Redesigning a nanobody against an RlpA family protein

The target is a septal ring lytic transglycosylase RlpA family protein from Chitinophagaceae.

Target sequence: MLGVSCKPRQHTAPSMPDIGSLGNEVGHAIIIPAILHGLTTASGEKYDSTRYTGAHKSLPFGTKVLVTHTLNGKTVTVKIIDRGLVGSGQVIALSKAAAMKLDTNKIISMPVRVRYQE

Starting nanobody sequence: QVQLVESGGGLVQAGDSLRLSCAASGRGLKSYYDGWFRQAPGKERERVASIRWDGDPTDYADSVKGRFTISRDNAKRTLYLQMNTLKPEDTAVYYCAAVGEGGAFYWGQGTQVTVSS

Co-folded model of the target and the binder:
């Protein structure tokens, strides 16, 4: 078994500081309200609730983000197309389709980890 | 608590203009999105016009494009809908709506617009 001590988190490693270069946020995700479907987002793209997209306070538009539900381990990758909507303690707003991949119950807010390449 | 209150509805004739207002009351709503919706009897509520918190972009339903204009006065915390060249098919209850930070969502109580031919 490759006991890959998992790309060790090297302290000043020249290779890849996992956290610093890969962006890692923990908080809550909310669902983009359905009323916003079809409206133009900050990126100029329209919000389509059936696509895997999200809103983030600062990531460049087009950034792919891996979102993990921290209680059930389910994941979804979304493209950032919008700004705003998130408040205190919230790290991302997710399209309806993306949220459904993480939890099919009635969702108001879910605990997530967000990872991305800069 | 935030409340949205519409005003400016009424009975007018085809071809007339009307301006609707939507005032936000209560503690400051940090709005992400504002919009006007309408519902005619026996029909589903439909979006008429919308505006983002930064004033750009705006979106309009095809049926009102070129005739209706949405605008916002941030100092008065008021959303407007200027409706020109009204037609009988514009008859409906008009609602304002707001989506704030955190996904909070508010509707107004509605104001009736009736356009006679």

Every structure and effect described here is a computed prediction, and none has been confirmed by experiment.

1. We begin in the binder's CDR3 with G102S, replacing a glycine whose backbone hydrogen bonds to that of target Leu85. Introduced into the starting design, our running best, it produces a predicted loss in binding. The variant cannot be placed reliably on the target, but perhaps that bond needs a backbone shape that glycine adopts most easily.

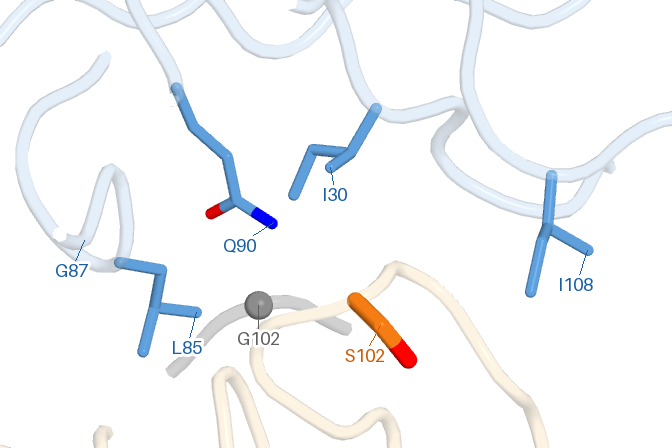
G102S near target Ile30, Leu85, Gly87 and Gln90, with the old side chain gray, the new one orange and target residues blue. Here and below, any dashes link polar atoms that lie close in one sampled model; the text goes by what most predictions agree on, which may be fewer bonds.

2. This design pairs Y33W with G102D. Binder Tyr33, in CDR1, rests against target Leu36 and Leu39, while Gly102 makes the backbone bond we just met. The variant's affinity is estimated to be lower than that of the running best. With two replacements and no trustworthy model of the complex, we cannot divide the blame.

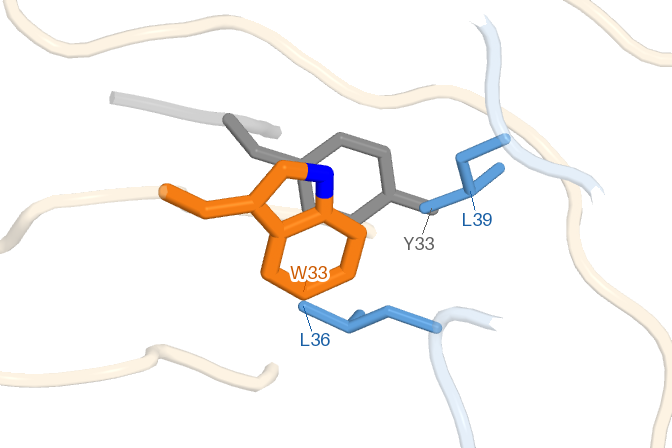
Y33W beside target Leu36 and Leu39.

3. Now Y33N alone puts a small amide where the binder's ring meets target Leu36 and Leu39. Think of it as a large downgrade to predicted binding. The new contacts are uncertain, though a short polar side chain would plausibly cover two leucines poorly.

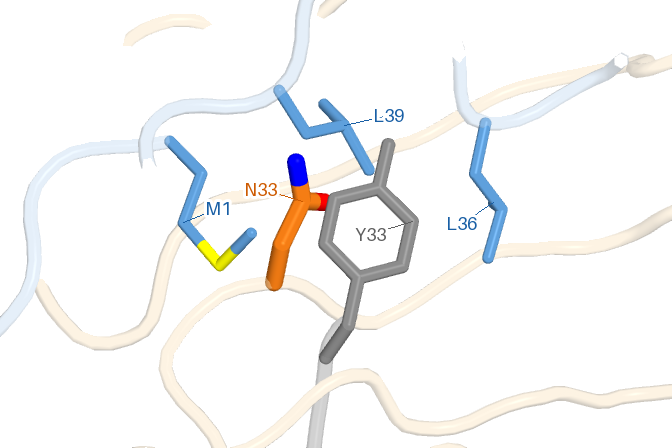
Y33N with target Met1, Leu36 and Leu39.

4. In the binder's CDR2, R52P replaces an arginine that touches target Ala42 and forms a salt bridge with target Asp82. With it applied, binding is expected to be greatly reduced. No dependable arrangement emerges. Proline removes the charge and constrains the backbone, and either could matter.

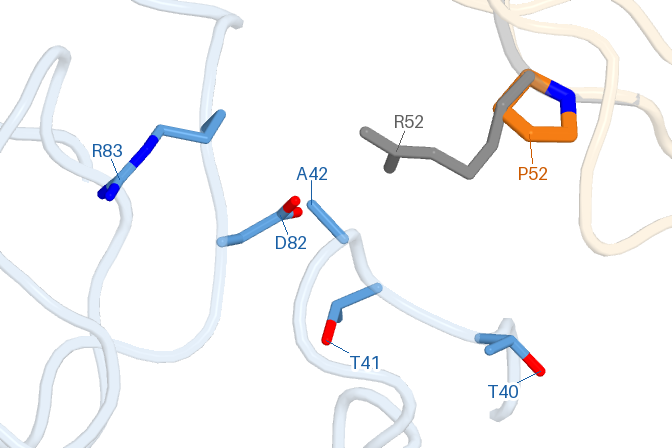
R52P laid onto the earlier design's pose, near target Thr40, Ala42 and Asp82.

5. Next come Y33F and E101V together. Binder Tyr33 lies on target Leu36 and Leu39, and Glu101, in CDR3, only grazes target Leu85, Val86 and Gly87. Introduced into the running best, the pair produces a large loss in computed binding. The docking is unresolved, so the cause may be the missing hydroxyl, the lost glutamate or both.

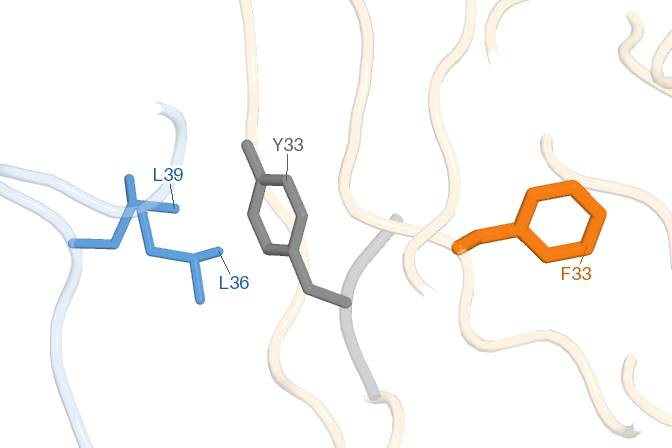
Y33F overlaid on the earlier design's pose, with target Leu36 and Leu39.

6. G102Q puts a long, neutral side chain on the binder glycine that bonds to the backbone of target Leu85. This variant's affinity is estimated to fall below that of the running best. Its contacts cannot be read with confidence, but since small serine also loses, the trouble may be having any side chain here.

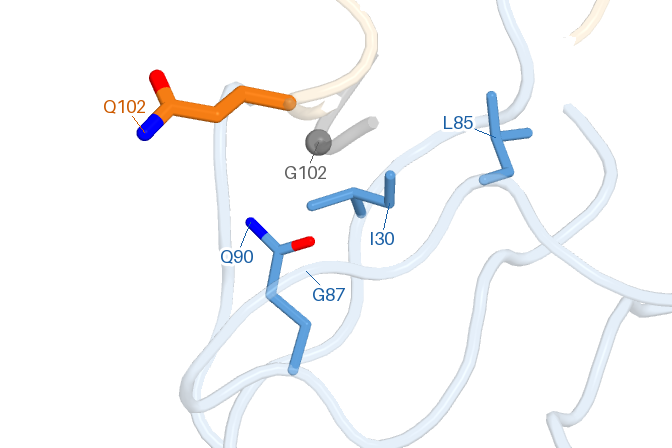
G102Q superimposed on the earlier design's pose, near target Ile30, Leu85, Gly87 and Gln90.

7. Y33S trades the binder's ring over target Leu36 and Leu39 for a small side chain that still has a hydroxyl. Consider it a major downgrade to modelled binding. We have no reliable structure, but the result echoes asparagine and suggests that a polar group cannot substitute for tyrosine's reach and hydrophobic surface.

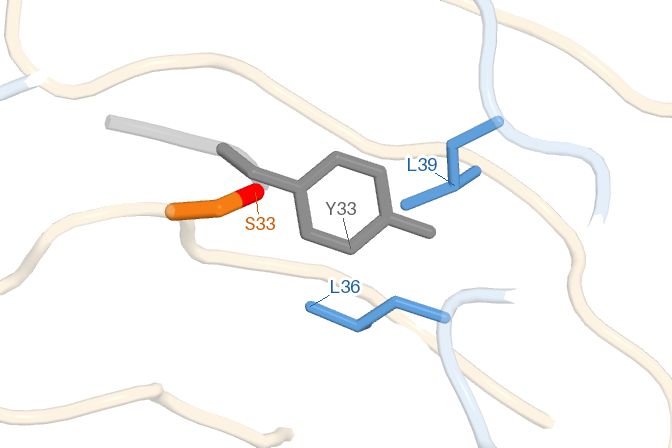
Y33S next to target Leu36 and Leu39.

8. Here Y32I and Y33W change neighbors in CDR1. Binder Tyr32 contacts target Leu36, Gly84 and Leu85 and hydrogen bonds to target Asp82, while binder Tyr33 covers target Leu36 and Leu39. With both applied, binding is predicted to be reduced. The placement is uncertain. Isoleucine cannot make that side-chain hydrogen bond, but the other design containing Y33W also loses, so its share is unclear.

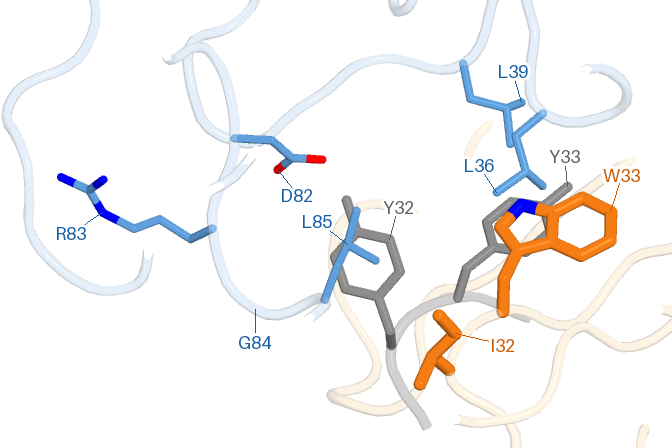
Y32I and Y33W among target Leu36, Leu39, Asp82, Gly84 and Leu85.

9. G103S alters a CDR3 glycine that just brushes target Ile30, Pro33 and Leu85. Introduced into the running best, it produces essentially no net change in predicted binding. The serine hydrogen bonds to the backbone of target Ile31, touches target Pro33 and pairs backbones with target Leu85. There is evidently room here, though the new bonds may only repay the cost of displacing water. We keep the starting design.

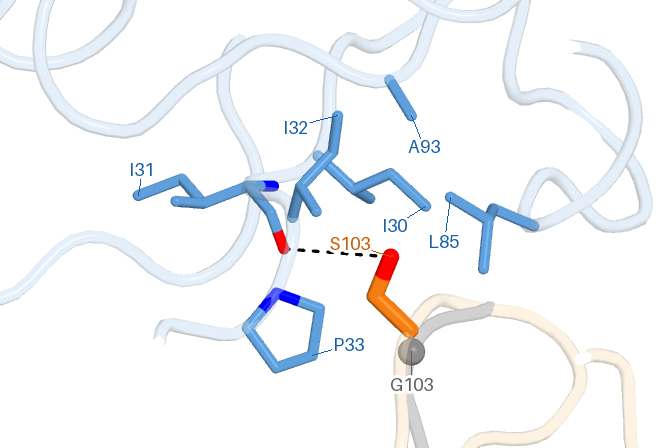
G103S amid target Ile30, Ile31, Pro33 and Leu85.

10. E101S shortens and neutralizes the binder glutamate that skims target Leu85, Val86 and Gly87. The variant's estimated affinity is lower than that of the running best. No clear binding geometry results, and the glutamate's light contacts do not explain the loss.

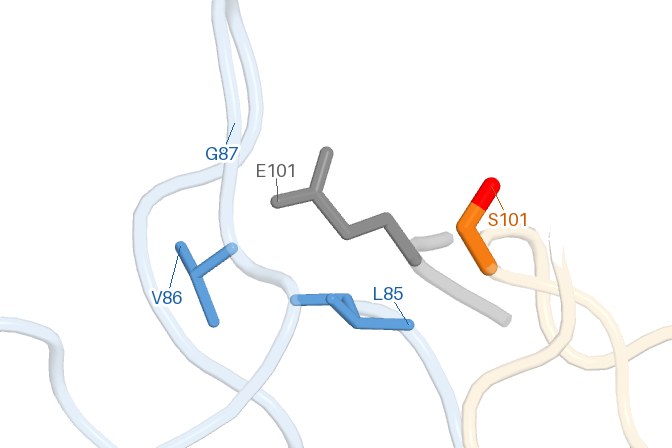
E101S alongside target Leu85, Val86 and Gly87.

11. Now we combine S50R and G103N. Binder Ser50, in CDR2, sits against target Leu39, and binder Gly103 lightly touches target Ile30, Pro33 and Leu85. Think of the pair as a severe downgrade to expected binding. The complex is too uncertain to interpret. A bulky charge beside a leucine is a reasonable suspect, but neither replacement is tested alone.

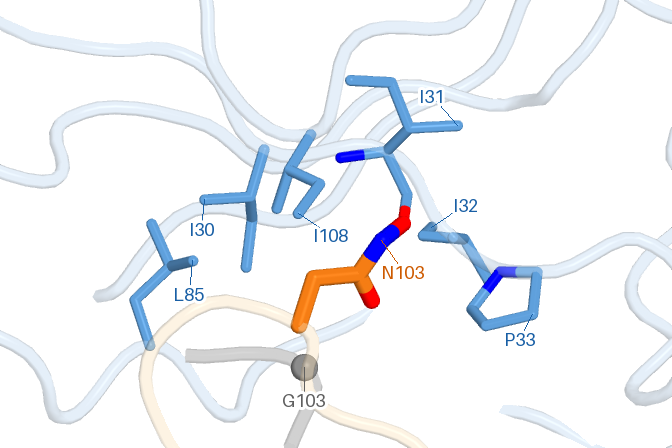
G103N with target Ile30, Ile31, Ile32, Pro33 and Leu85.

12. R52N puts a neutral amide in place of the binder arginine that meets target Ala42 and pairs with target Asp82. With it applied, modelled binding is sharply reduced. Again the variant has no settled position. Since asparagine fails as proline does, this interface probably depends on arginine's length or charge.

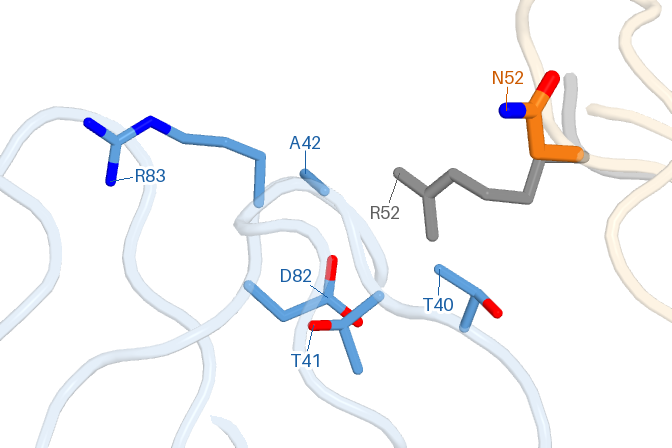
R52N placed on the earlier design's pose, near target Thr40, Ala42 and Asp82.

13. G103F adds an aromatic ring where the binder's glycine scarcely reaches target Ile30, Pro33 and Leu85. Introduced into the running best, it produces a predicted gain in binding. The ring nestles among target Ile30, Ile32, Pro33, Leu36, Leu85 and Ala93. The nanobody shifts, bringing its Arg45 onto target Ile35 and its Phe105 onto target Pro33, while its Trp107 leaves Ile35 and its Arg52 loses target Ala42 and Asp82. Filling a hydrophobic pocket apparently outweighs even the lost salt bridge. This becomes the running best.

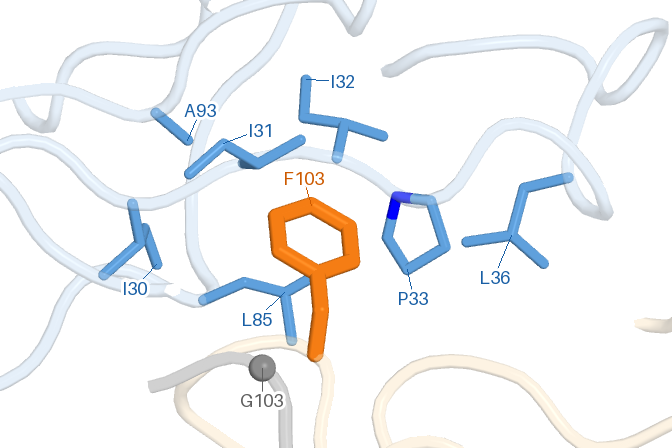
G103F with target Ile30, Ile32, Pro33, Leu36, Leu85 and Ala93.

14. G100Y puts a ring on another CDR3 glycine, one in faint contact with target Leu85. The variant's affinity is estimated to be lower than that of the running best. Tyrosine makes no more than the same glancing contact, so it may cost the loop a favorable shape while burying little in return.

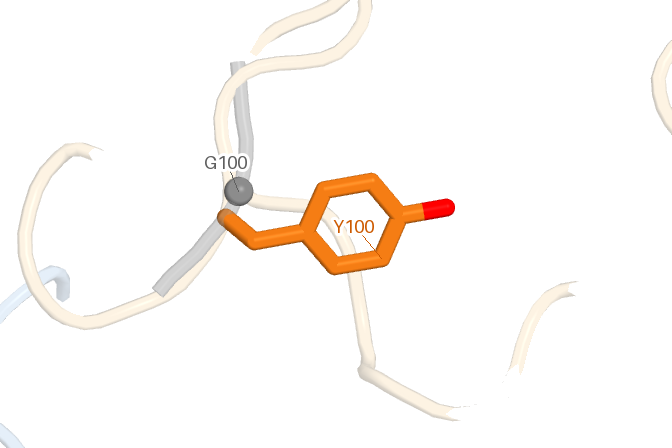
G100Y, with no target residue close enough to be drawn.

15. This design joins G100R and F105Y in CDR3. Binder Gly100 grazes target Leu85, and binder Phe105 lies against target Pro33, Ile35 and Leu36. Regard the combination as a downgrade to predicted binding. The arginine finds no lasting partner, and the tyrosine keeps only target Pro33 and Ile35. The binder shifts, regaining contacts that include its Arg52 salt bridge but losing others at target Ile35, Thr40 and Gly87. Either the lost glycine or a hydroxyl near a hydrophobic patch could be responsible.

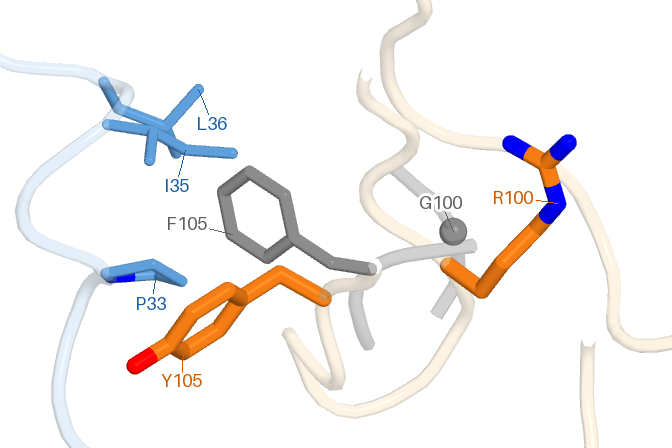
F105Y and G100R, with target Pro33, Ile35 and Leu36.

16. Next we try S50L with F105V. Binder Ser50 now only brushes target Leu39, while binder Phe105 covers target Pro33, Ile35 and Leu36. With both applied, binding is expected to be enhanced. The leucine presses against target Leu39, and the valine retains target Pro33 and Ile35. Binder Tyr33 and Phe103 pick up target Leu36 and Ala55 respectively, and binder Arg47 bonds to the backbone of target Ile35. Meanwhile binder Arg45 leaves that isoleucine, and binder Asp59 gives up packing with target Thr40 and its salt bridge to target Lys46. Better hydrophobic fit is the likely reason, though neither replacement can claim it alone. Both are carried forward.

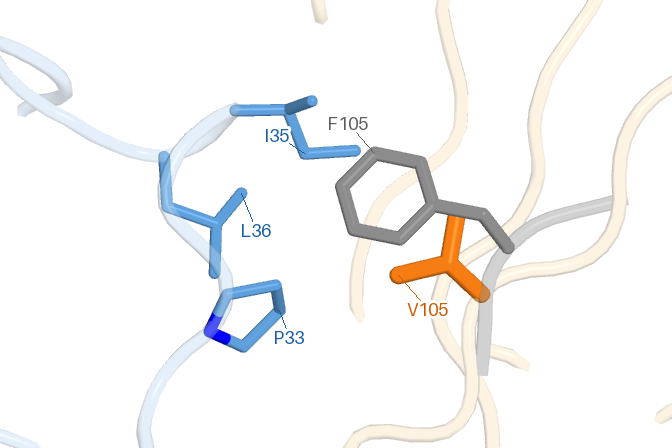
F105V beside target Pro33, Ile35 and Leu36.

17. R52H and D59R both alter charges in CDR2. In the running best, binder Arg52 is back against target Ala42, and binder Asp59 hydrogen bonds to the backbone of target Thr40. Introduced together, they produce a large predicted loss in binding. The histidine holds no steady contact, while the new arginine bonds to the backbone of target Gly38 and touches target Leu39. Binder Tyr32 loses target Arg83, and binder Tyr33 loses a hydrogen bond to target Asp82. Earlier designs make removing Arg52 the natural suspect, but D59R may contribute.

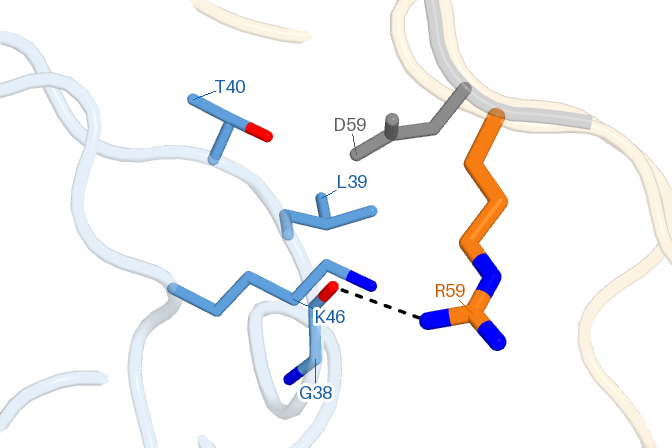
D59R near target Gly38, Leu39, Thr40 and Lys46.

18. Here L50I accompanies G100R. Binder Leu50 rests on target Leu39, and binder Gly100 skims target Leu85. The variant's affinity is estimated to be below that of the running best. Isoleucine keeps the contact, while arginine again has no stable partner. Among other changes, the backbone bond from binder Gly102 moves from target Leu85 to Gly84. That hints at a CDR3 disturbed by G100R, without clearing L50I.

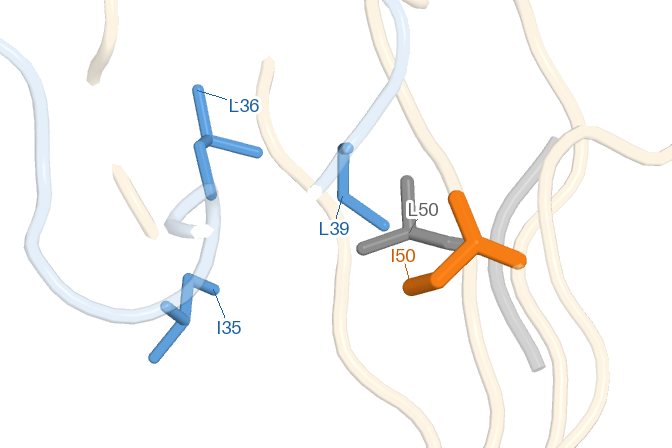
L50I with target Ile35, Leu36 and Leu39.

19. L50M exchanges the binder's branched leucine on target Leu39 for a longer, unbranched side chain. Think of it as an upgrade to predicted binding. Methionine touches the same residue, and binder Tyr32 loses its packing with target Leu85, so the contacts do not explain the gain. Perhaps the flexible chain fits more comfortably. We keep this replacement.

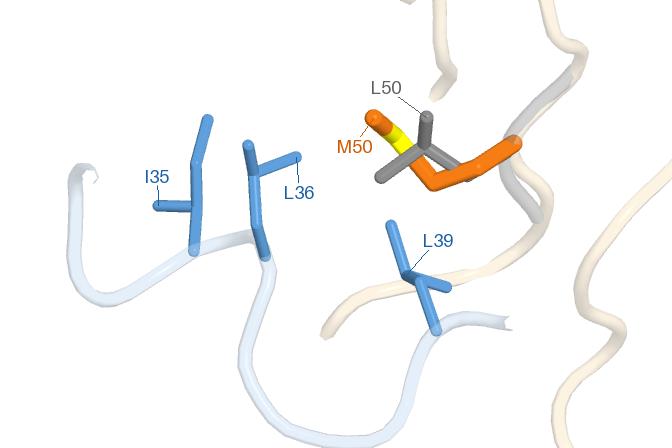
L50M with target Ile35, Leu36 and Leu39.

The best design overall carries S50M, G103F and F105V. It is predicted to bind far better than the starting nanobody, and its interface is modelled with confidence.

Final sequence: QVQLVESGGGLVQAGDSLRLSCAASGRGLKSYYDGWFRQAPGKERERVAMIRWDGDPTDYADSVKGRFTISRDNAKRTLYLQMNTLKPEDTAVYYCAAVGEGFAVYWGQGTQVTVSS

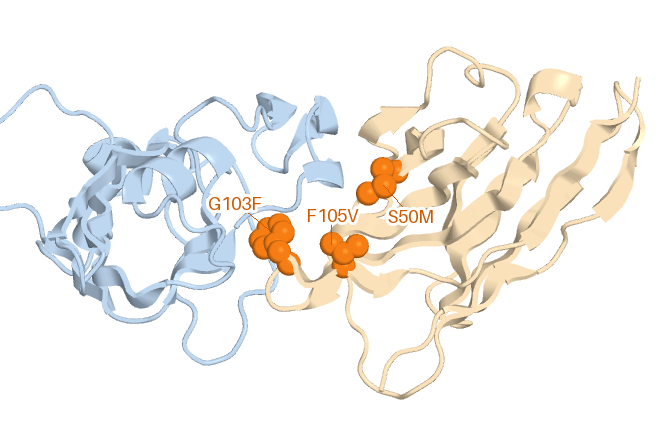
The whole final complex, with the target pale blue, the binder pale orange and side chains that differ from the start as orange spheres.

So what does this target want? The predictions favor covering its hydrophobic surface. The clearest case is binder Phe103, lodged among target Ile30, Pro33, Leu36, Ala55, Gly84 and Ala93, where serine brings no gain. At binder position 50, facing target Leu39, they favor a nonpolar side chain, with methionine ahead of leucine. Valine serves at binder position 105, against target Pro33 and Ile35, although its own effect is never isolated. The binder's framework helps too, with Phe37 and Trp107 on target Ile35 and Arg47 bonding to the nearby target backbone.

The predictions also favor keeping binder Tyr32 and Tyr33, which combine ring packing with hydrogen bonds to target Asp82, and binder Arg52, which ends up bonded to the backbone of target Thr40. In CDR3 they favor retaining Gly100, Glu101 and Gly102, the last pairing backbones with target Leu85. They argue against small polar residues at binder position 33, against replacing Arg52, and against adding bulk at position 100, where the larger side chains find almost nothing to touch.